The target was a DUF5988 family protein from Streptomyces.

Target sequence: MSVKEVSVLLCGGPLEGAPESERLVRVSDPQQTFKLFKGNRYEHFLPSSESRVVSGQEVPVFLWSHRTFVAE

Starting nanobody, numbered sequentially: QVQLQESGGGLVQPGGSLRLSCAASGDISNIALNGWYRQAPGHQRELVAVKFASGLAYYTESVKGRFTISRDNARKMVYLQMNSLKPEDTAVYYCNARKLIRSGGYLELKNYWGQGTQVTVSS

This is the structural model for those sequences.
Amino acid sequence: MSVKEVSVLLCGGPLEGAPESERLVRVSDPQQTFKLFKGNRYEHFLPSSESRVVSGQEVPVFLWSHRTFVAE
Amino acid sequence: QVQLQESGGGLVQPGGSLRLSCAASGDISNIALNGWYRQAPGHQRELVAVKFASGLAYYTESVKGRFTISRDNARKMVYLQMNSLKPEDTAVYYCNARKLIRSGGYLELKNYWGQGTQVTVSS
């Protein structure tokens, strides 16, 4: 259901200082935590009250919360 | 603590309209999203619409163009305007709020749910 996807901007944590292109992702359910997979861990980003304009479009900001590790 | 109470449900004919209301009480600071979900008998609860604190809105495909979520922060109200109702929209509708809190050294989202209001679309 690709037409339901929402672009969001990830901010904070391991993405501090990363290019905007690496922080812009599409999510299928904007009320759920977004989990960014990094091989041995997930970085968790939460919906927030903030938004940013990215390339002329306002997108919600998701804020880094914590990480969890994949079991061996 | 946030308490949510829905109202405005009822019986309506196909093609009709209803407006659901969600009254919030308690500490509504740092609510990041408000949402409407619905659950029909024998089905899982599904997302219908969400409104970010920024003003952005998202709708599940089956209701896009027919339903509108809105928020009145001054009155602590969230609304769902439902137009062109179909029998498939029959469900219990729940309002939801997700609040950012600090817990255990990191940010966390806390969910708050209303009790639900029945919407029945039938001839």

All structures and binding effects here were computed rather than measured, and may be mistaken.

## Round 1: F52W and Y106F

With F52W in CDR2 and Y106F in CDR3, the nanobody was inferior by the score to the starting parent. Neither design had a reliable pose, so contacts could not explain why these aromatic replacements fared worse.

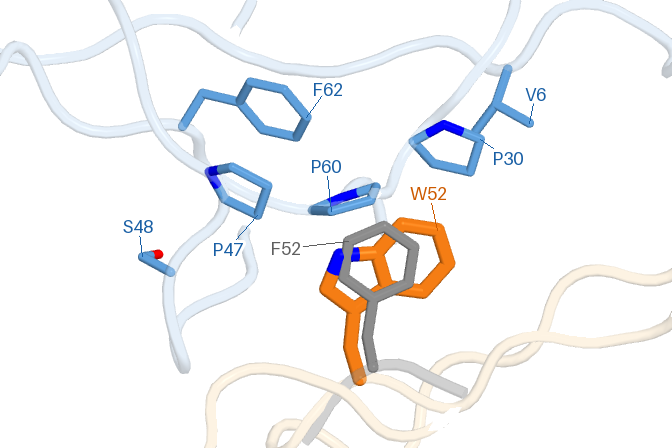
F52W near target P30, P60 and F62, with the old side chain gray, the new one orange and target residues blue. In every panel, a dashed line is a polar contact in that particular model; the text follows the consensus of the predictions, so the two can differ.

## Round 2: S54R and L100R

S54R in CDR2 and L100R in CDR3 sent computed binding down. Both added long, positively charged side chains, but placement remained too uncertain to assign them partners.

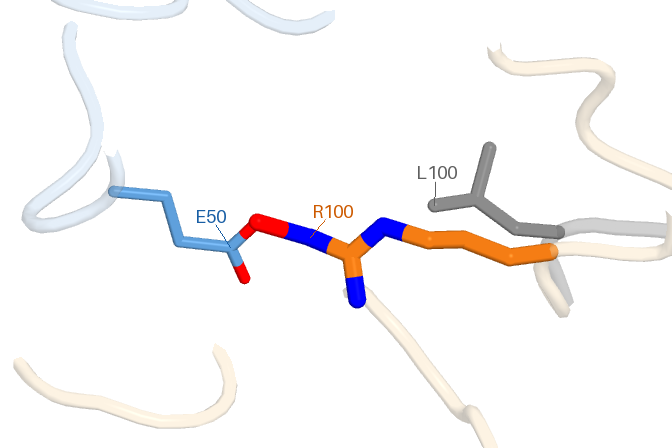
L100R near target E50, with the old binder overlaid on the new pose.

## Round 3: A32N and Y106N

A32N in CDR1, paired with Y106N, left the score about level. A pose did emerge, with binder N32 against target S48 and N106 grazing target S65 and H66. The starting design remained the parent.

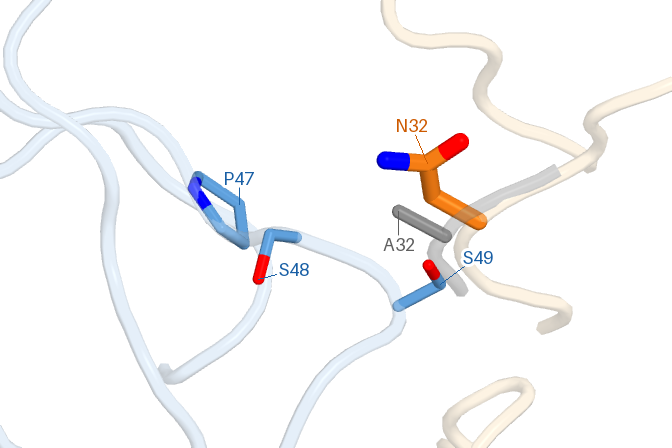
A32N beside target P47, S48 and S49.

## Round 4: A32V and Y58F

With A32V and the CDR2 replacement Y58F, the modelled interface improved greatly. Where the parent had no dependable pose, binder V32 now rested on target loop residues S48 and S49, and F58 on target V6 and P60. A branched aliphatic group and a ring can both bury surface without needing polar partners, though their separate contributions were unresolved. This became the parent.

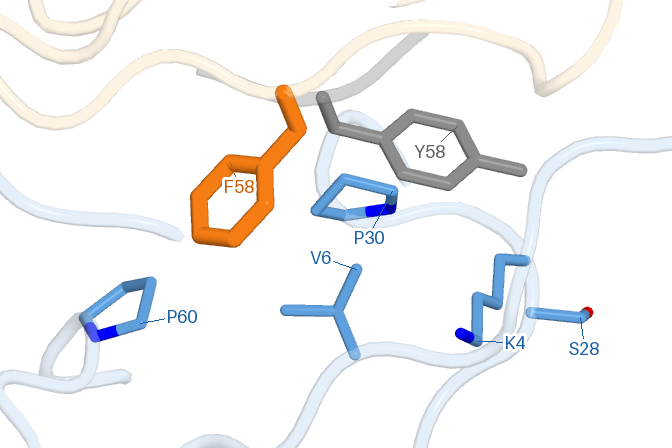
Y58F near target V6, P30 and P60.

## Round 5: F58Y and E108S

Computed binding went up with the reversal F58Y and E108S in CDR3. The restored tyrosine kept target V6 and P60 and added V3, while binder V32 gained target P47. Binder S108, like the glutamate, only brushed target L46, so removing a charge near that hydrophobic residue may have helped. Both replacements were carried forward, leaving A32V as the likelier source of the previous gain.

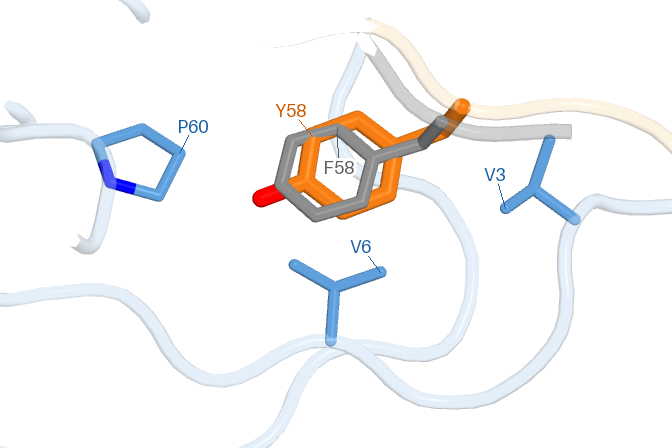
F58Y with target V3, V6 and P60.

## Round 6: V50I and R98F

The modelled interface deteriorated sharply with V50I in CDR2 and R98F in CDR3. Binder R98 had packed against target Q31 and hydrogen-bonded to its backbone. Phenylalanine kept the packing but had no side-chain donor, a plausible cause of the loss. Binder I50 reached target P30 as well as Q31, and binder N96 gained a hydrogen bond to Q31, but these did not compensate.

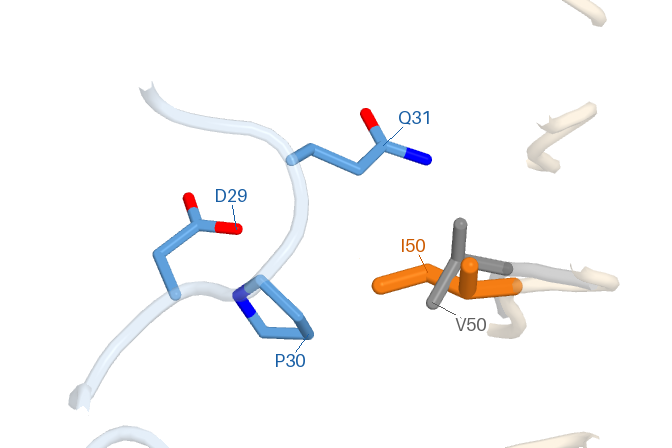
V50I beside target D29, P30 and Q31.

## Round 7: Y106M and L107H

Two CDR3 replacements, Y106M and L107H, made a design far inferior by the score. Methionine still lay against target H66, as tyrosine had. Histidine preserved the binder's backbone hydrogen bond to target S65 but lost leucine's packing with L63 and S65. The more polar ring may have suited that strand surface poorly, although methionine could share the blame.

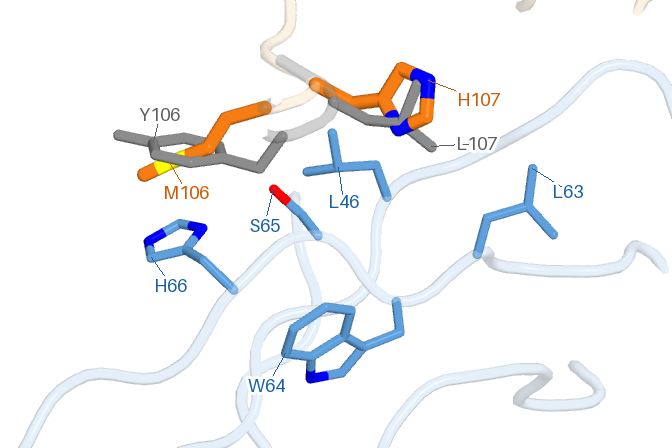
Y106M and L107H near target L63, S65 and H66.

## Round 8: V50N and Y59F

Computed binding fell steeply after V50N and Y59F, both in CDR2. In the parent, V50 had packed against target Q31 and Y59 had only skimmed target V3. The variant had no trustworthy pose. Putting a polar amide at a packed position was a possible cause, but loss of the tyrosine hydroxyl could not be excluded.

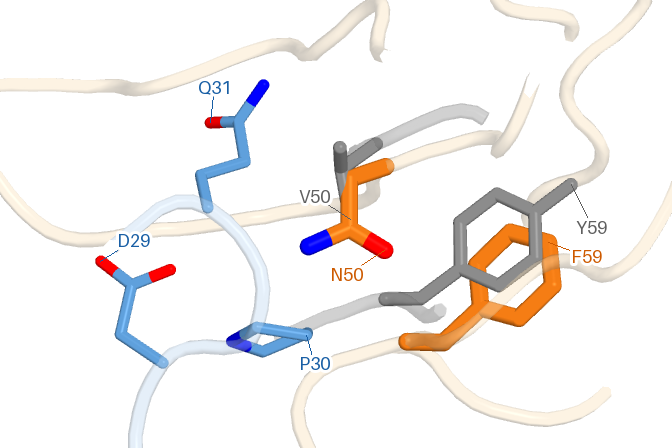
V50N and Y59F, shown with target D29, P30 and Q31.

## Round 9: F52Y and L100W

F52Y with L100W improved the modelled interface. Binder Y52 retained phenylalanine's contacts with target P30, P60 and F62 and added a hydrogen bond to the P30 backbone. At binder position 100, leucine had touched target L46, whereas tryptophan covered S48 and L63 and hydrogen-bonded to the P47 backbone. An indole offers both a broad face and an NH donor, which seemed to suit this spot.

Binder S54 also gained target E50. Binder V32 lost target S49, L107 lost L63, and Y37 lost a hydrogen bond to Q31. This design became the parent.

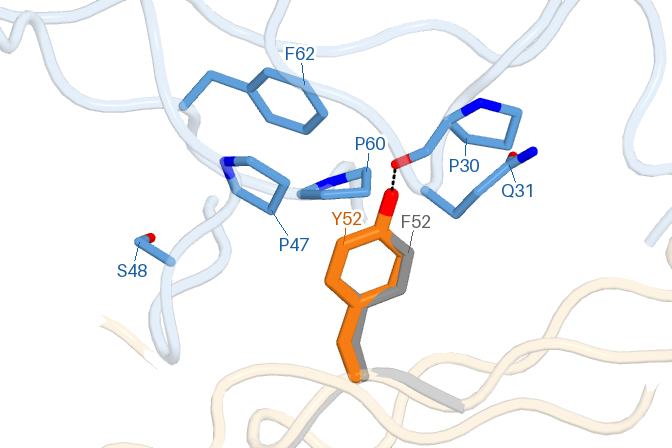
F52Y among target P30, P60 and F62.

## Round 10: W100L and S103E

Combining the reversal W100L with S103E in CDR3 drove computed binding far down. Leucine returned to target L46, giving up tryptophan's hydrogen bond and broader packing. Binder position 103 made no lasting contact either way. Hydrogen bonds gained from binder Y37 to target Q31 and binder T60 to the target S2 backbone did not rescue the design.

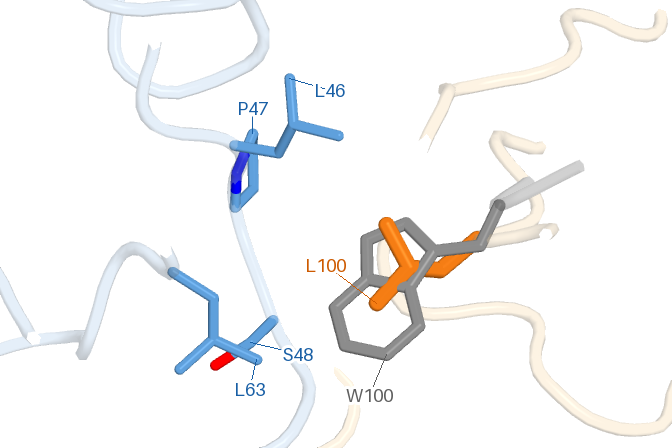
W100L near target L46, P47, S48 and L63.

## Round 11: W100L and Y106R

Paired with Y106R, W100L gave a design far inferior by the score. Leucine touched target L46 and S48 but lacked the P47 bond and L63 contact. Binder R106 stayed against target H66, while binder L47 and Y58 both lost target V3. Two large losses sharing W100L suggested that tryptophan mattered, though neither isolated it.

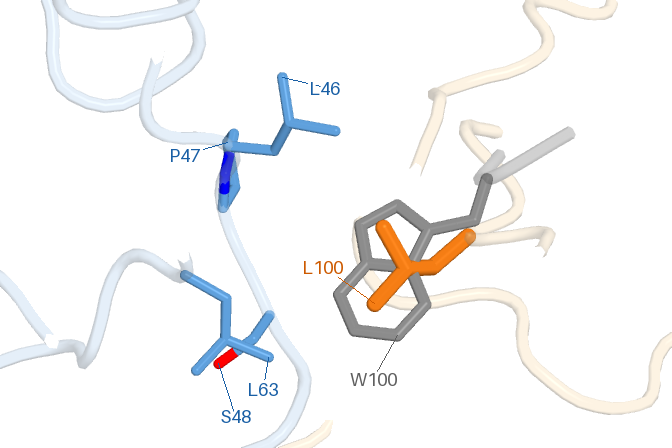
W100L with target L46, P47, S48 and L63.

## Round 12: Y52F and Y106R

The modelled interface deteriorated with Y52F and Y106R. Binder F52 kept the ring contacts but lost the hydrogen bond to target P30, and binder S54 left target E50. Binder R106 added a hydrogen bond to target H66 and Y37 regained its bond to Q31, so extra polar contacts did not ensure a better prediction.

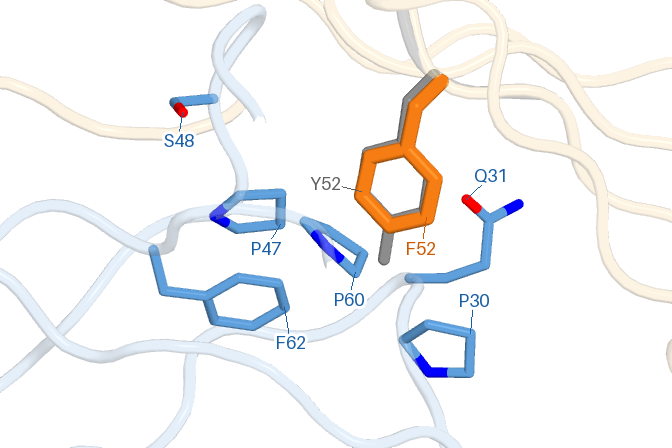
Y52F near target P30, P60 and F62.

## Round 13: Y52F and S108E

Y52F together with S108E lowered computed binding dramatically. The pose became unreliable, although binder S108 had only grazed target L46 in the parent. The result fitted round 5 in favoring serine over glutamate. Still, the round 4 design had found a pose with both F52 and E108, so the cost probably depended on context.

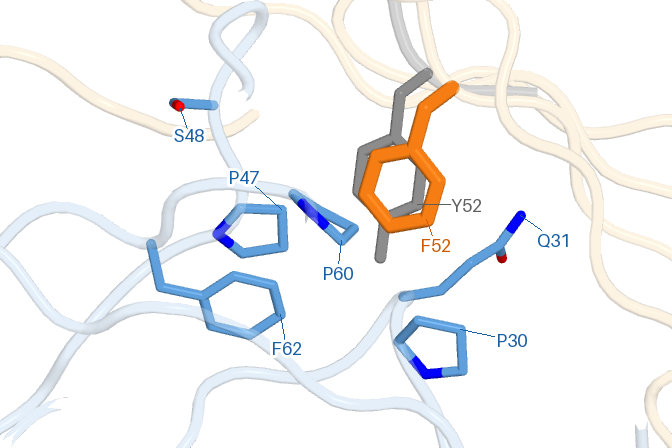
Y52F shown with target P30, P47, P60 and F62.

## Round 14: I28T and Y52F

Computed binding was essentially unchanged by I28T in CDR1 with Y52F, and the parent was retained. Binder position 28 made no persistent contact with either side chain. F52 again lost the bond to target P30 while keeping its packing.

Unless threonine compensated indirectly, the hydroxyl was worth little. That pointed toward W100 for the gain in round 9, and toward R106 and E108 for the losses in rounds 12 and 13.

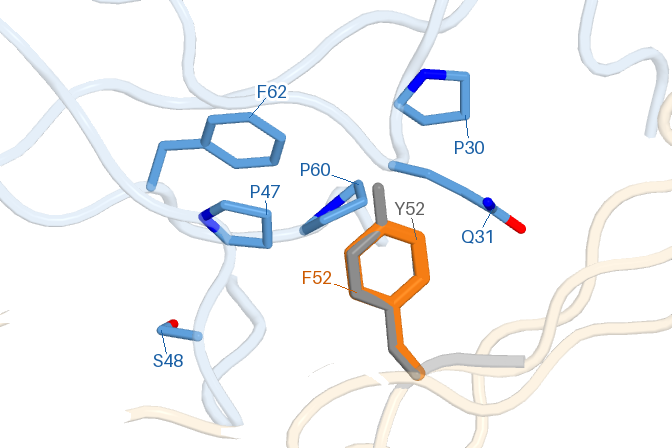
Y52F beside target P30, Q31, P60 and F62.

## Round 15: A57I and W100Y

With A57I in CDR2 and W100Y, the modelled interface deteriorated severely. No convincing pose remained. Tyrosine may have failed to reproduce the indole's reach across target P47, S48 and L63. Alternatively, isoleucine may have been too bulky where binder A57 had just touched target M1.

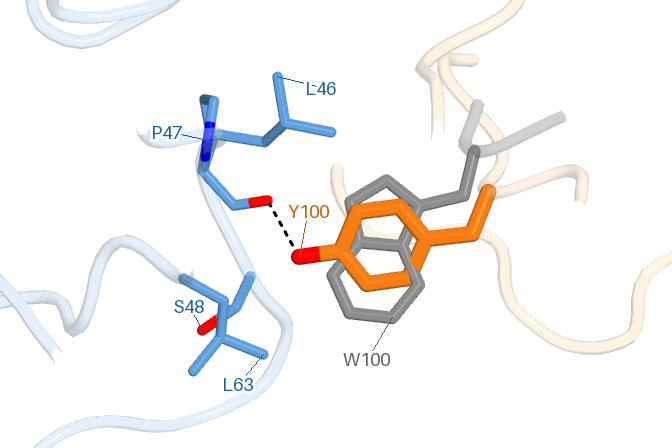
W100Y near target P47, S48 and L63.

## Round 16: Y58H and Y59K

The neighboring replacements Y58H and Y59K were far inferior by the score. Binder Y58 had spanned target M1, V3, V6 and P60, whereas the smaller, more polar histidine touched only V6 and P30. Binder Y59 had made main-chain hydrogen bonds with target M1 and V3, but lysine had no stable contact. Lysine has the same backbone groups, so the segment had probably shifted. Binder L47 also lost target V3, and Y52 lost F62.

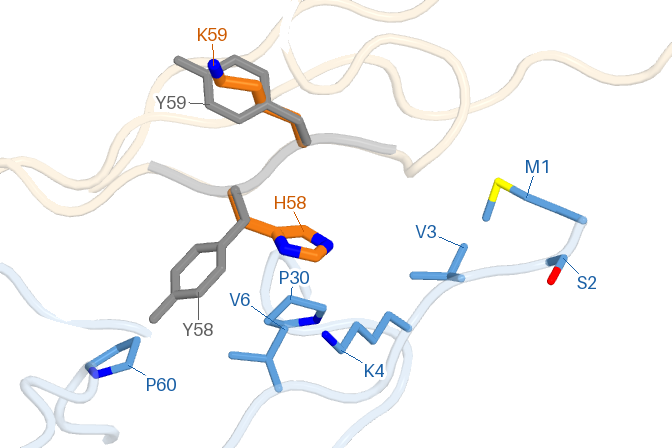
Y58H and Y59K near target M1, V3, V6 and P60.

## Round 17: L56T and L107F

Computed binding dropped heavily with L56T in CDR2 and L107F. Binder L56 had lain along target E58, V59 and P60, and the L107 backbone had bonded to target S65. The variant could not be placed confidently. Threonine may have covered too little of its strand, or phenylalanine may have disturbed the backbone contact.

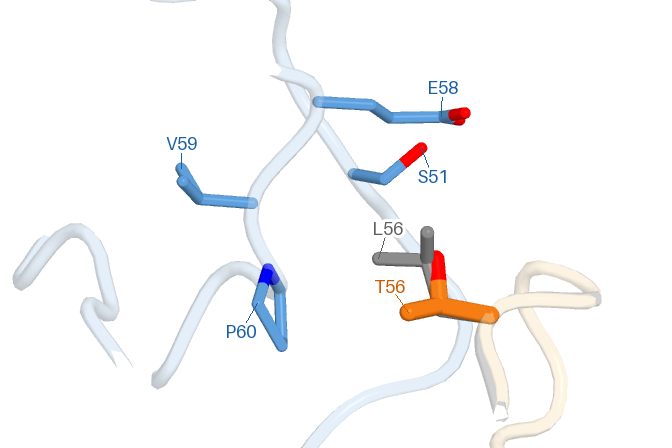
L56T near target E58, V59 and P60, with the variant overlaid on the parent's pose.

## What the predictions favored

The best design came from round 9 and carried A32V, F52Y, L100W and E108S. It was far superior to the start by the score, with a moderately confident predicted interface.

Final sequence: QVQLQESGGGLVQPGGSLRLSCAASGDISNIVLNGWYRQAPGHQRELVAVKYASGLAYYTESVKGRFTISRDNARKMVYLQMNSLKPEDTAVYYCNARKWIRSGGYLSLKNYWGQGTQVTVSS

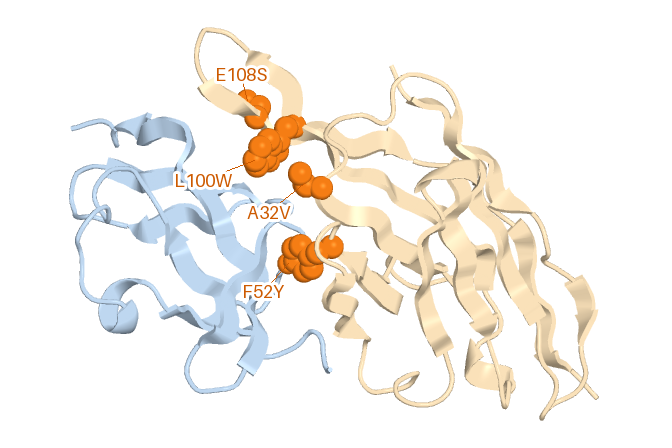
The final complex, with the target pale blue, the binder pale orange and side chains differing from the start as orange spheres.

The predictions favored hydrophobic coverage supported by hydrogen bonds to the target's backbone. In CDR2, that meant an aromatic ring at 52 against target P30, P60 and F62, with the hydroxyl apparently optional. It also meant leucine at 56 along target E58 to P60, and tyrosines at 58 and 59 engaging the target's N-terminus.

Around target P47 and S48, the models preferred compact, nonpolar V32 and the large, hydrogen-bonding W100. Binder R98 supplied a donor to the target Q31 backbone, Y106 and L107 met target H66 and S65, and small, neutral serine suited position 108.

The predictions disfavored replacing binder W100 or R98, restoring a negative charge at 108, and making 50, 56, 58 or 107 more polar. Because every round changed two residues, these preferences remained inferences from paired replacements.